Mutating a nanobody against a ubiquitin-like domain-containing protein

The target, a eukaryotic ubiquitin-like domain-containing protein: MFPIFVKTLTGETLTIDVCADYDVEYIKEVIEEKLGIFVEQQRLIWAGREIFYGTICSQNIAKESTLHVIFRFRGGD

The starting nanobody, numbered sequentially rather than by an antibody scheme: QVQLVESGGGLVQAGGSLRLSCAASGFTSPIKSMYWYRQAPGKEREWVAAIFLRTGRTEYADSVKGRFTISRDNAKNTVYLQMNSLKPEDTAVYYCYVFNGQRYWGQGTQVTVSA

Here is the predicted structure of the unmutated complex.
Amino acid sequence: MFPIFVKTLTGETLTIDVCADYDVEYIKEVIEEKLGIFVEQQRLIWAGREIFYGTICSQNIAKESTLHVIFRFRGGD
Amino acid sequence: QVQLVESGGGLVQAGGSLRLSCAASGFTSPIKSMYWYRQAPGKEREWVAAIFLRTGRTEYADSVKGRFTISRDNAKNTVYLQMNSLKPEDTAVYYCYVFNGQRYWGQGTQVTVSA
């Protein structure tokens, strides 16, 4: 397991422990648990692109990588 | 208990169409998204399409955009993959996939596209 970081647009940073073989959607489940924002309302951004499939490893997310999350509420996507 | 069951695979000529189905059952919490992956002989399993069930948002791999359409049955935990303009390169075992706390894979359905 190793830490990764997720920053919100409001400046909050979450530390999330992951394994290389975890589904990237696990990150969204942790964000929902910590912030109360539904997985479906989250867009994860890594290396300038939205990610929503594959594993930590397959997306080339290394230890201590910083991702961003954008929240989209119903009515807009 | 938890099951993902694919169906609809088969042999088809290049340029033809197939419709795959994936029925999900046994989940105790709402399914948020469903995915199609495929694996050709000697290759790694690759992502094909996704649907996010609450919003209806769909996404596709570049290799299938414009040819494949993922959709859902609003009354059921069932998704479909309509595959049009099939090419020999689309030959693979197609898998339904759900992440819902952990990873769930279907058994796969074979699609073979002959020249």

All structures and binding effects described here are predicted by computation, not measured in a laboratory.

Q: Is the nanobody mutant K32R predicted to bind less well than the starting design, our first incumbent?

A: Yes, less well. In CDR1, K32 forms a salt bridge with target E32 and rests against target V39 and E40. The mutant cannot be placed reliably on the target. Arginine keeps the positive charge, so its bulkier tip may be the difficulty here.

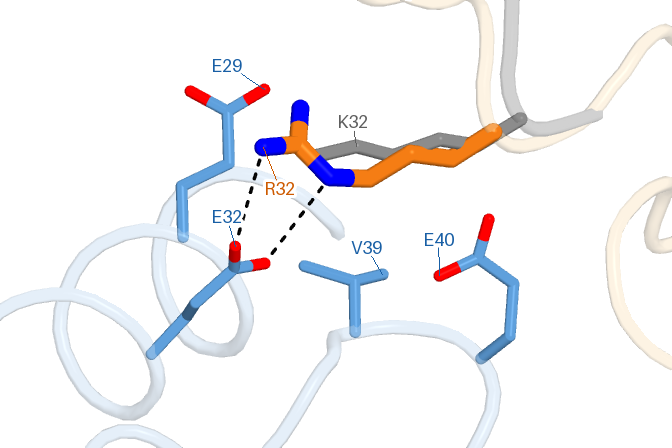
K32R near target E29, E32, V39 and E40, with the old side chain in gray, the new one in orange and target residues in blue. These views use one predicted model apiece and draw its polar contacts as dashes; a bond that most other predictions lack is treated as absent in the text.

Q: Could you say whether E59I+F99G is a favourable change for predicted binding?

A: No, it is very unfavourable, and no dependable pose emerges. E59 in CDR2 lies against target F52, while F99 in CDR3 covers target D23, E25, Y26 and E29. Glycine removes that broad ring, a likely cost, though E59I may contribute.

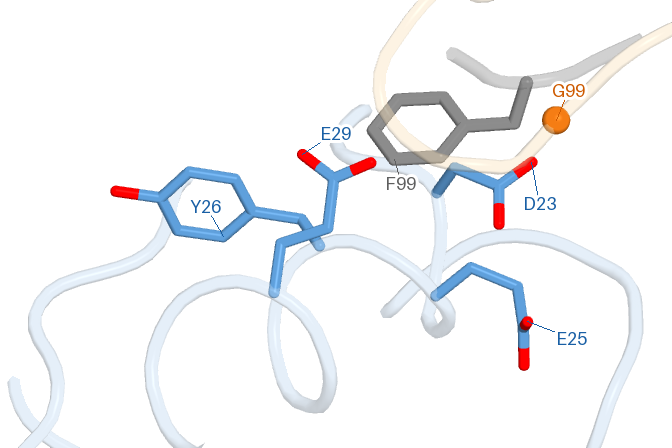
F99G laid onto the incumbent's pose, with target D23, E25, Y26 and E29.

Q: Does R54E+F99V+R103K improve predicted binding?

A: No, it is far worse, with no trustworthy pose. R54 in CDR2 leans on target E40, which a glutamate could repel. Valine offers less surface than F99, and lysine may not reproduce the salt bridge and backbone hydrogen bond from CDR3's R103 to target D21. The effects cannot be separated.

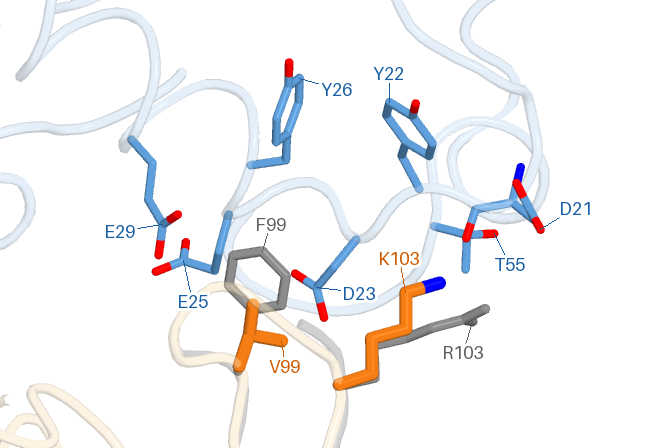
R103K and F99V laid onto the incumbent's pose, with target D21, D23, E25, Y26 and E29.

Q: Does T55D+R103S sacrifice predicted binding strength?

A: No, strength improves, and this mutant becomes the incumbent. T55 in CDR2 has no stable contact, whereas D55 grazes target R43. S103 gives up the bonds to target D21 and only brushes target D23. The pose shifts, and an acid near R43 may help, but these faint contacts do not fully explain the gain.

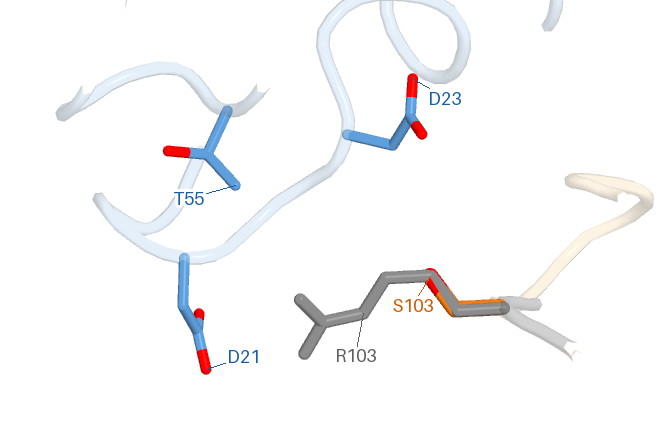
R103S beside target D21, D23 and T55.

Q: How does R54Y+R57K+G101L affect the predicted favourability of binding?

A: It drops sharply, and the pose shifts. R54 lies against target F38 and E40, but Y54 keeps only E40. In CDR2, R57 forms a salt bridge with target E50 and rests on target R43 despite their like charges, while K57 holds neither. In CDR3, L101 loses the backbone hydrogen bond from G101 to target E29. Any of these losses could matter.

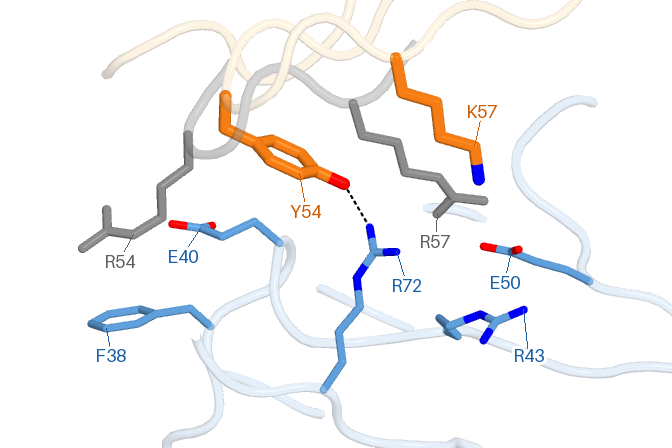
R54Y and R57K with target F38, E40, R43, E50 and R72.

Q: Is K32R+S103R expected to bind less well than the incumbent?

A: Yes, less well. R32 keeps the contacts with target E32 and V39 and adds salt bridges to target E29 and E40. R103 regains its bonds to target D21, and nanobody Y35 now touches target F52. The contacts do not explain the decline, a reminder that extra salt bridges need not improve a design.

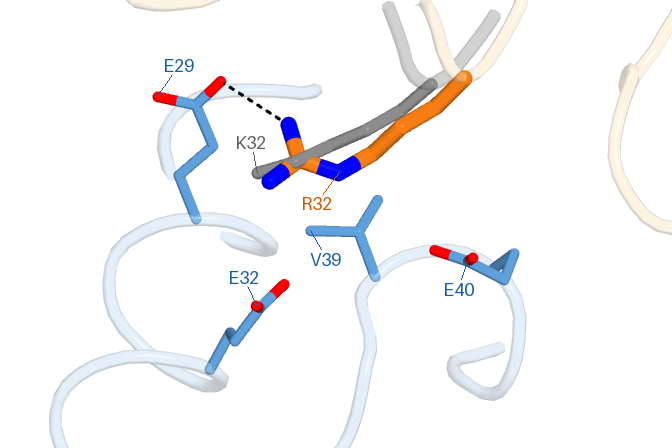
K32R with target E29, E32, V39 and E40.

Q: Is R57Q+N100R a favourable change in the model?

A: No, it is strongly unfavourable, and the placement becomes uncertain. Neutral glutamine cannot replace R57's salt bridge to target E50. N100 in CDR3 only skims target E29, and an arginine there could disturb the loop. Either mutation may be responsible.

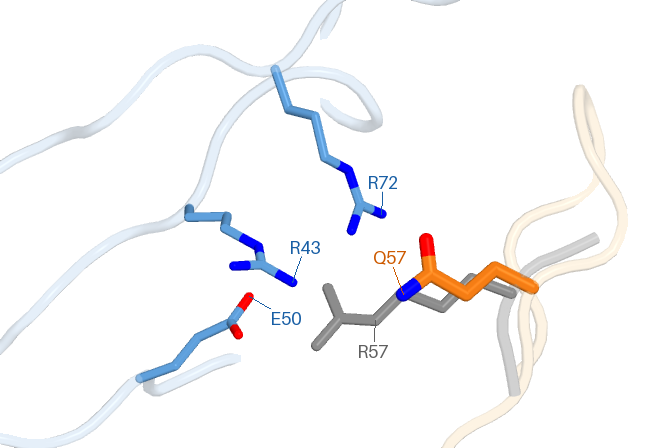
R57Q near target R43, E50 and R72.

Q: Does Y97R+N100Y make the nanobody a better predicted binder?

A: No, a worse one. Y97 in CDR3 rests on target D23 and hydrogen-bonds to it. R97 instead forms salt bridges with target D23 and E25, while Y100 makes no lasting contact. Nanobody Y35 and S103 gain hydrogen bonds to target E25 and D23, respectively, but Y35 leaves target Y53 and G101 loses its bond to target E29. Charge pairing apparently fails to repay the rearrangement.

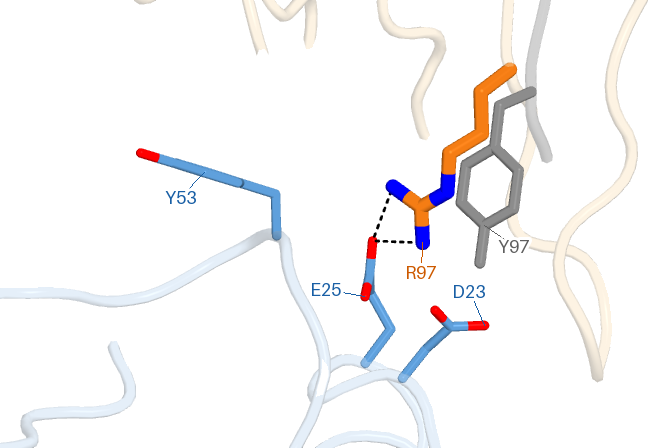
Y97R with target D23, E25 and Y53.

Q: Does R54K+R57K+F99Y sacrifice computed binding strength?

A: Yes, a great deal, and no reliable pose remains. The lysines preserve charge but lack the flat, hydrogen-bonding ends of the arginines that meet target F38, E40, R43 and E50. Tyrosine adds a hydroxyl to the ring by target Y26. Changes that look conservative can be costly together.

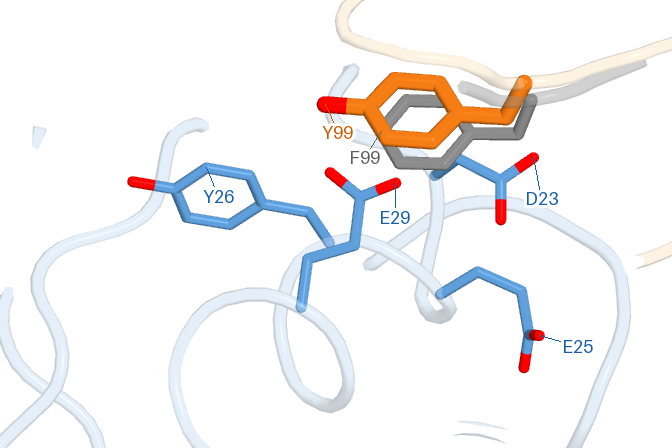
F99Y laid onto the incumbent's pose, with target D23, E25, Y26 and E29.

Q: How is the predicted favourability of binding affected by R54E+R57D?

A: It falls steeply, leaving no convincing pose. Both mutations reverse a charge, putting acids where the arginines meet target E40 and E50. Repulsion is a plausible cause, along with the lost salt bridge to E50.

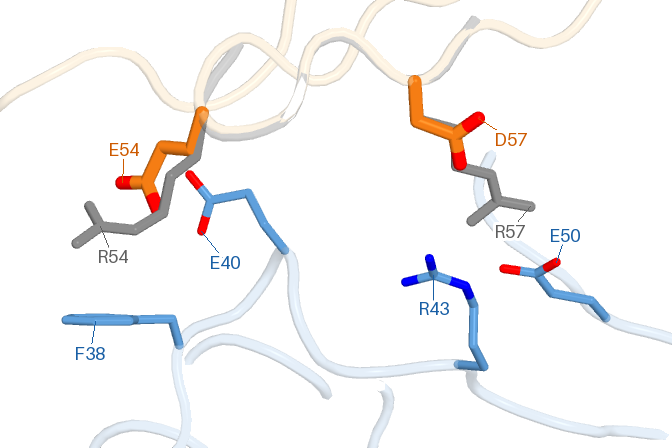
R57D and R54E laid onto the incumbent's pose, with target F38, E40, R43 and E50.

Q: Is S33A+Y35F+N100V predicted to bind less well than the incumbent?

A: Yes, far less well, and its position on the target is unresolved. S33 in CDR1 and N100 only brush target E25 and E29, respectively. Y35, also in CDR1, lies against target Y53 and hydrogen-bonds to the backbone of target F52. Losing its hydroxyl is a likely cost, although all the mutations remove polar groups.

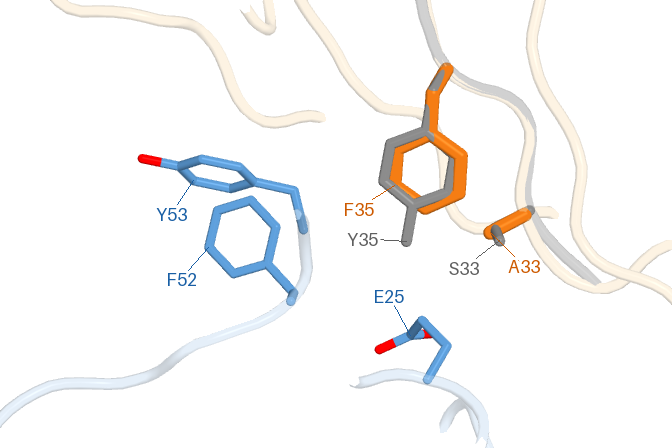
Y35F and S33A laid onto the incumbent's pose, with target E25, F52 and Y53.

Q: Could you say whether K32R+R54S+S103R is favourable for predicted binding?

A: Yes, favourable, and it becomes the incumbent. Position 32 moves its salt bridge from target E32 to E29 and stays against V39. S54 keeps contact with target E40 but leaves F38, and R103 hydrogen-bonds to the backbone of target D21. Nanobody Y35 gains contact with target F52 and E25, including a hydrogen bond to E25.

Since K32R+S103R fares worse on the same background, R54S makes the difference. A small residue at 54 may relieve crowding or repulsion with R32, as both arginines would approach target E40.

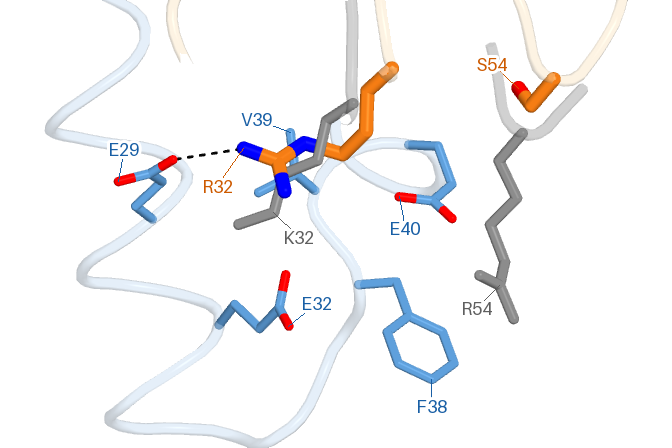
K32R and R54S with target E29, E32, F38, V39 and E40.

Q: Does N100Q improve predicted binding?

A: Yes, binding goes up, and this mutant is carried forward. Glutamine keeps the amide on a longer side chain, yet both residues only graze target E29. The contacts do not account for the improvement.

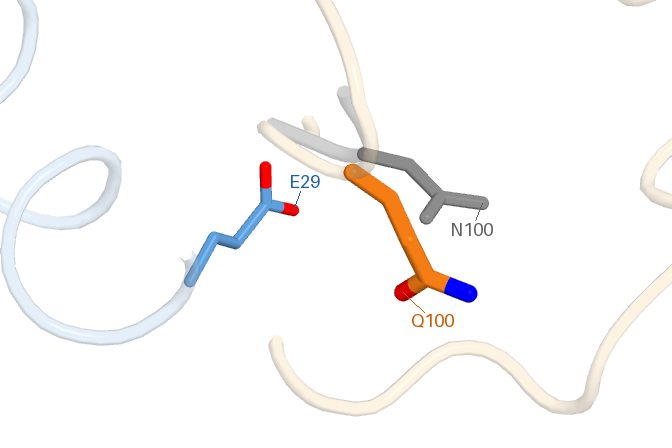
N100Q beside target E29.

Q: Does S54G sacrifice predicted binding strength?

A: No, strength is about the same, and the incumbent keeps S54. Glycine loses the contact with target E40, while nanobody S33 gains a hydrogen bond to target E25. These may offset each other, or smallness at 54 may matter more than touching E40.

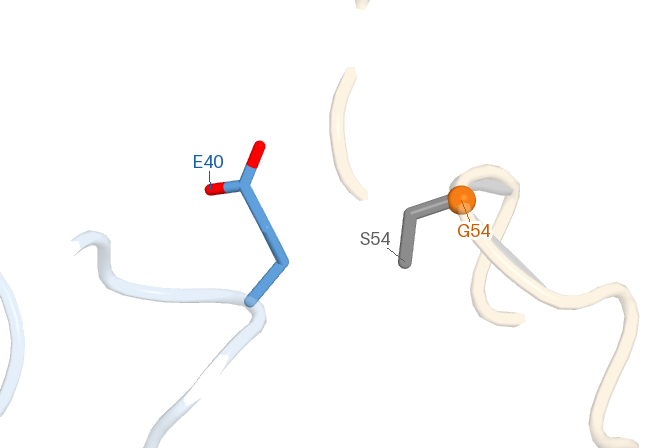
S54G beside target E40.

Q: How does F99Y affect the computed favourability of binding?

A: It goes down. Tyrosine covers the same target residues as phenylalanine, D23, E25, Y26 and E29, while nanobody R57 no longer rests on target R43. The hydroxyl may be hard to accommodate without nudging the interface, though the local contacts show no clear cause.

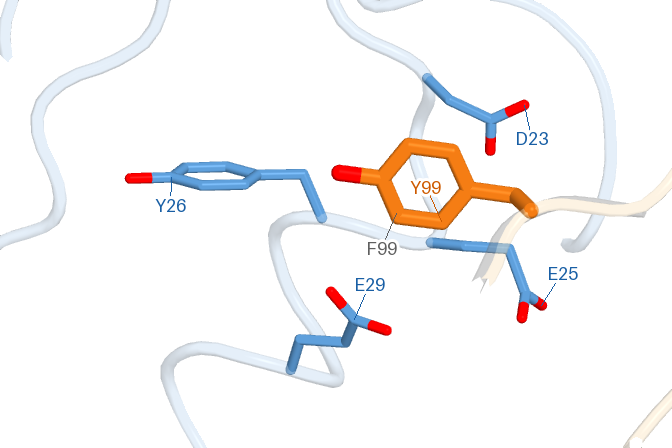
F99Y with target D23, E25, Y26 and E29.

Q: Is R32F+E59T+F99W expected to bind less well than the incumbent?

A: Yes, much less well, with no credible pose. F32 cannot form R32's salt bridge to target E29, and tryptophan may be too large for F99's site. T59 removes a charge near the similarly charged target E50, but shortens a side chain that touches target F52. No single mutation can be blamed.

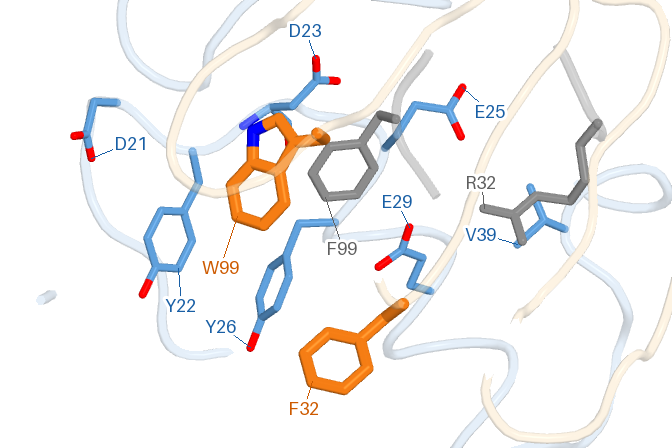
F99W and R32F laid onto the incumbent's pose, with target D23, E25, Y26, E29 and V39.

Q: Is Y97R+F99Y+G101K a favourable change for modelled binding?

A: No, it is highly unfavourable, and the nanobody adopts a different pose. Position 97 trades target D23 for a salt bridge with E25. Position 99 leaves target D23, E25 and Y26, retaining E29 and reaching V39. K101 keeps the backbone bond to target E29, touches Y22 and Y26, and hydrogen-bonds to Y22. These new contacts seem a poor substitute for the original aromatic fit.

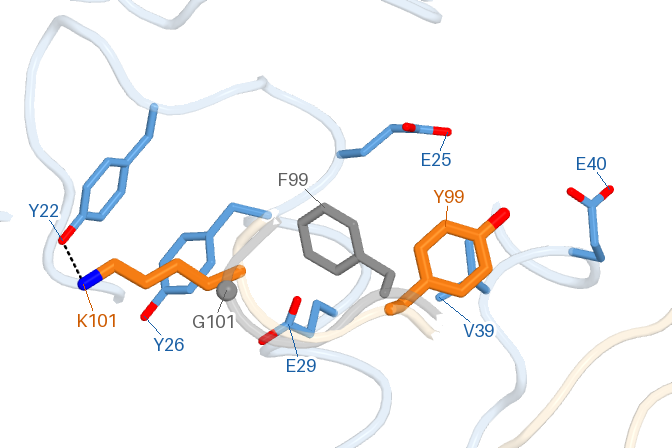
F99Y and G101K, with the incumbent laid onto the new pose, near target Y22, E25, Y26, E29 and V39.

Q: Does Y35K+R103K make the nanobody a better predicted binder?

A: No, a far worse one, again in a different pose. Y35 sits against target E25, F52 and Y53, hydrogen-bonding to E25 and the F52 backbone. K35 instead forms salt bridges with target E32 and E40 and touches F38. Position 103 exchanges its backbone bond to target D21 for a salt bridge with E25. The lysines find acids, but losing the tyrosine anchor probably outweighs that.

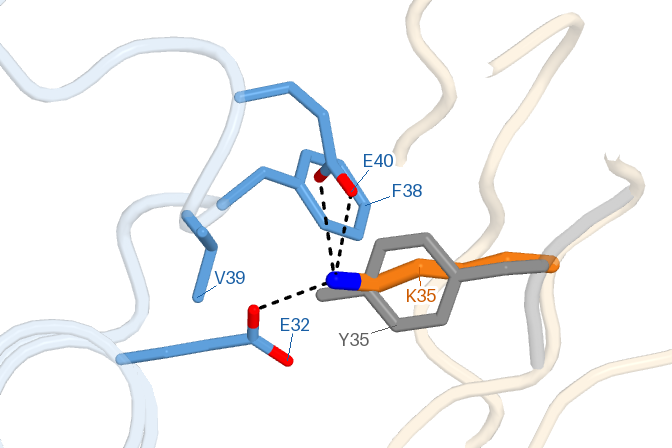
Y35K, with the incumbent laid onto the new pose, near target E32, F38, V39 and E40.

Q: Does F52I sacrifice predicted binding strength?

A: Yes, heavily. Nanobody F52, in CDR2, lies against the target's own F52, and isoleucine makes no steady contact. Nanobody R57 also stops resting on target R43, and E59 is no longer close to target E50. Hydrophobicity alone seems insufficient, and the ring's reach and flat face probably matter.

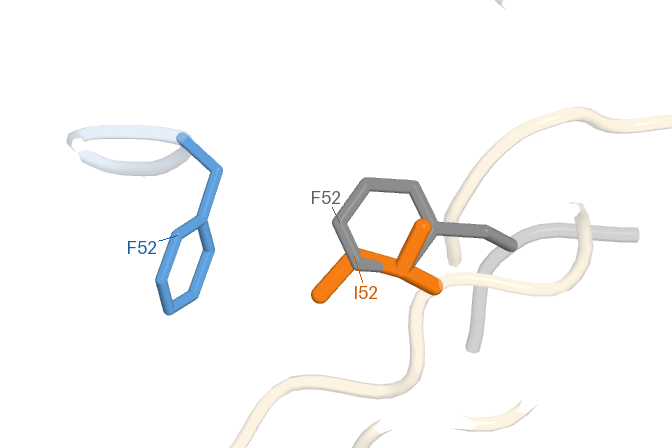
Nanobody F52I beside target F52.

The best design overall carries K32R+R54S+T55D+N100Q, with R103 restored. It is predicted to bind far better than the starting nanobody, through a confidently modelled interface.

Its sequence is: QVQLVESGGGLVQAGGSLRLSCAASGFTSPIRSMYWYRQAPGKEREWVAAIFLSDGRTEYADSVKGRFTISRDNAKNTVYLQMNSLKPEDTAVYYCYVFQGQRYWGQGTQVTVSA

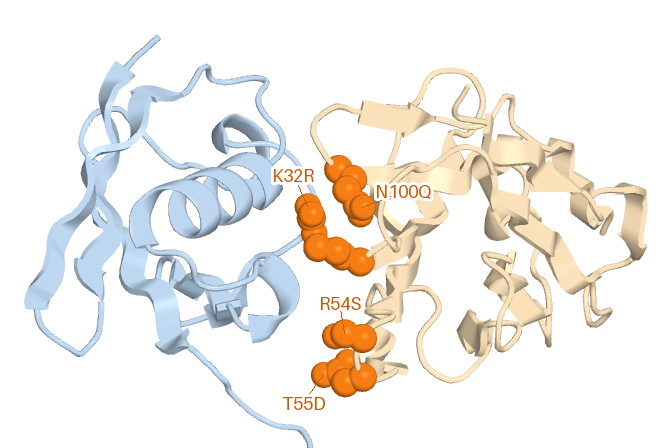
The final complex, with the target in pale blue, the nanobody in pale orange and side chains that differ from the start as orange spheres.

The predictions favour an aromatic core. Target F52 is met by nanobody Y35, W47, A50, F52 and E59, with Y35 and W47 also covering target Y53, and framework Y37 bonding to the backbone of target G54. In CDR3, Y97 holds target D23 and F99 spans target D23, E25, Y26 and E29. Single mutations support phenylalanine at nanobody positions 52 and 99, while the case for tyrosine at 35 and 97 rests on combined changes.

Around that core, the predictions favour R57 facing target E50 and a positive residue at 32, with arginine succeeding alongside a small serine or glycine at 54. Glutamine is preferred to asparagine at 100. The best design also keeps G101 bonded to target E29 and D55, though neither is tested alone, and R103, whose bond to target D21 appears dispensable.

The predictions argue against shrinking or enlarging the core rings, placing acids opposite target E40 and E50, and trading an aromatic anchor for extra salt bridges, however acidic the target's surface looks.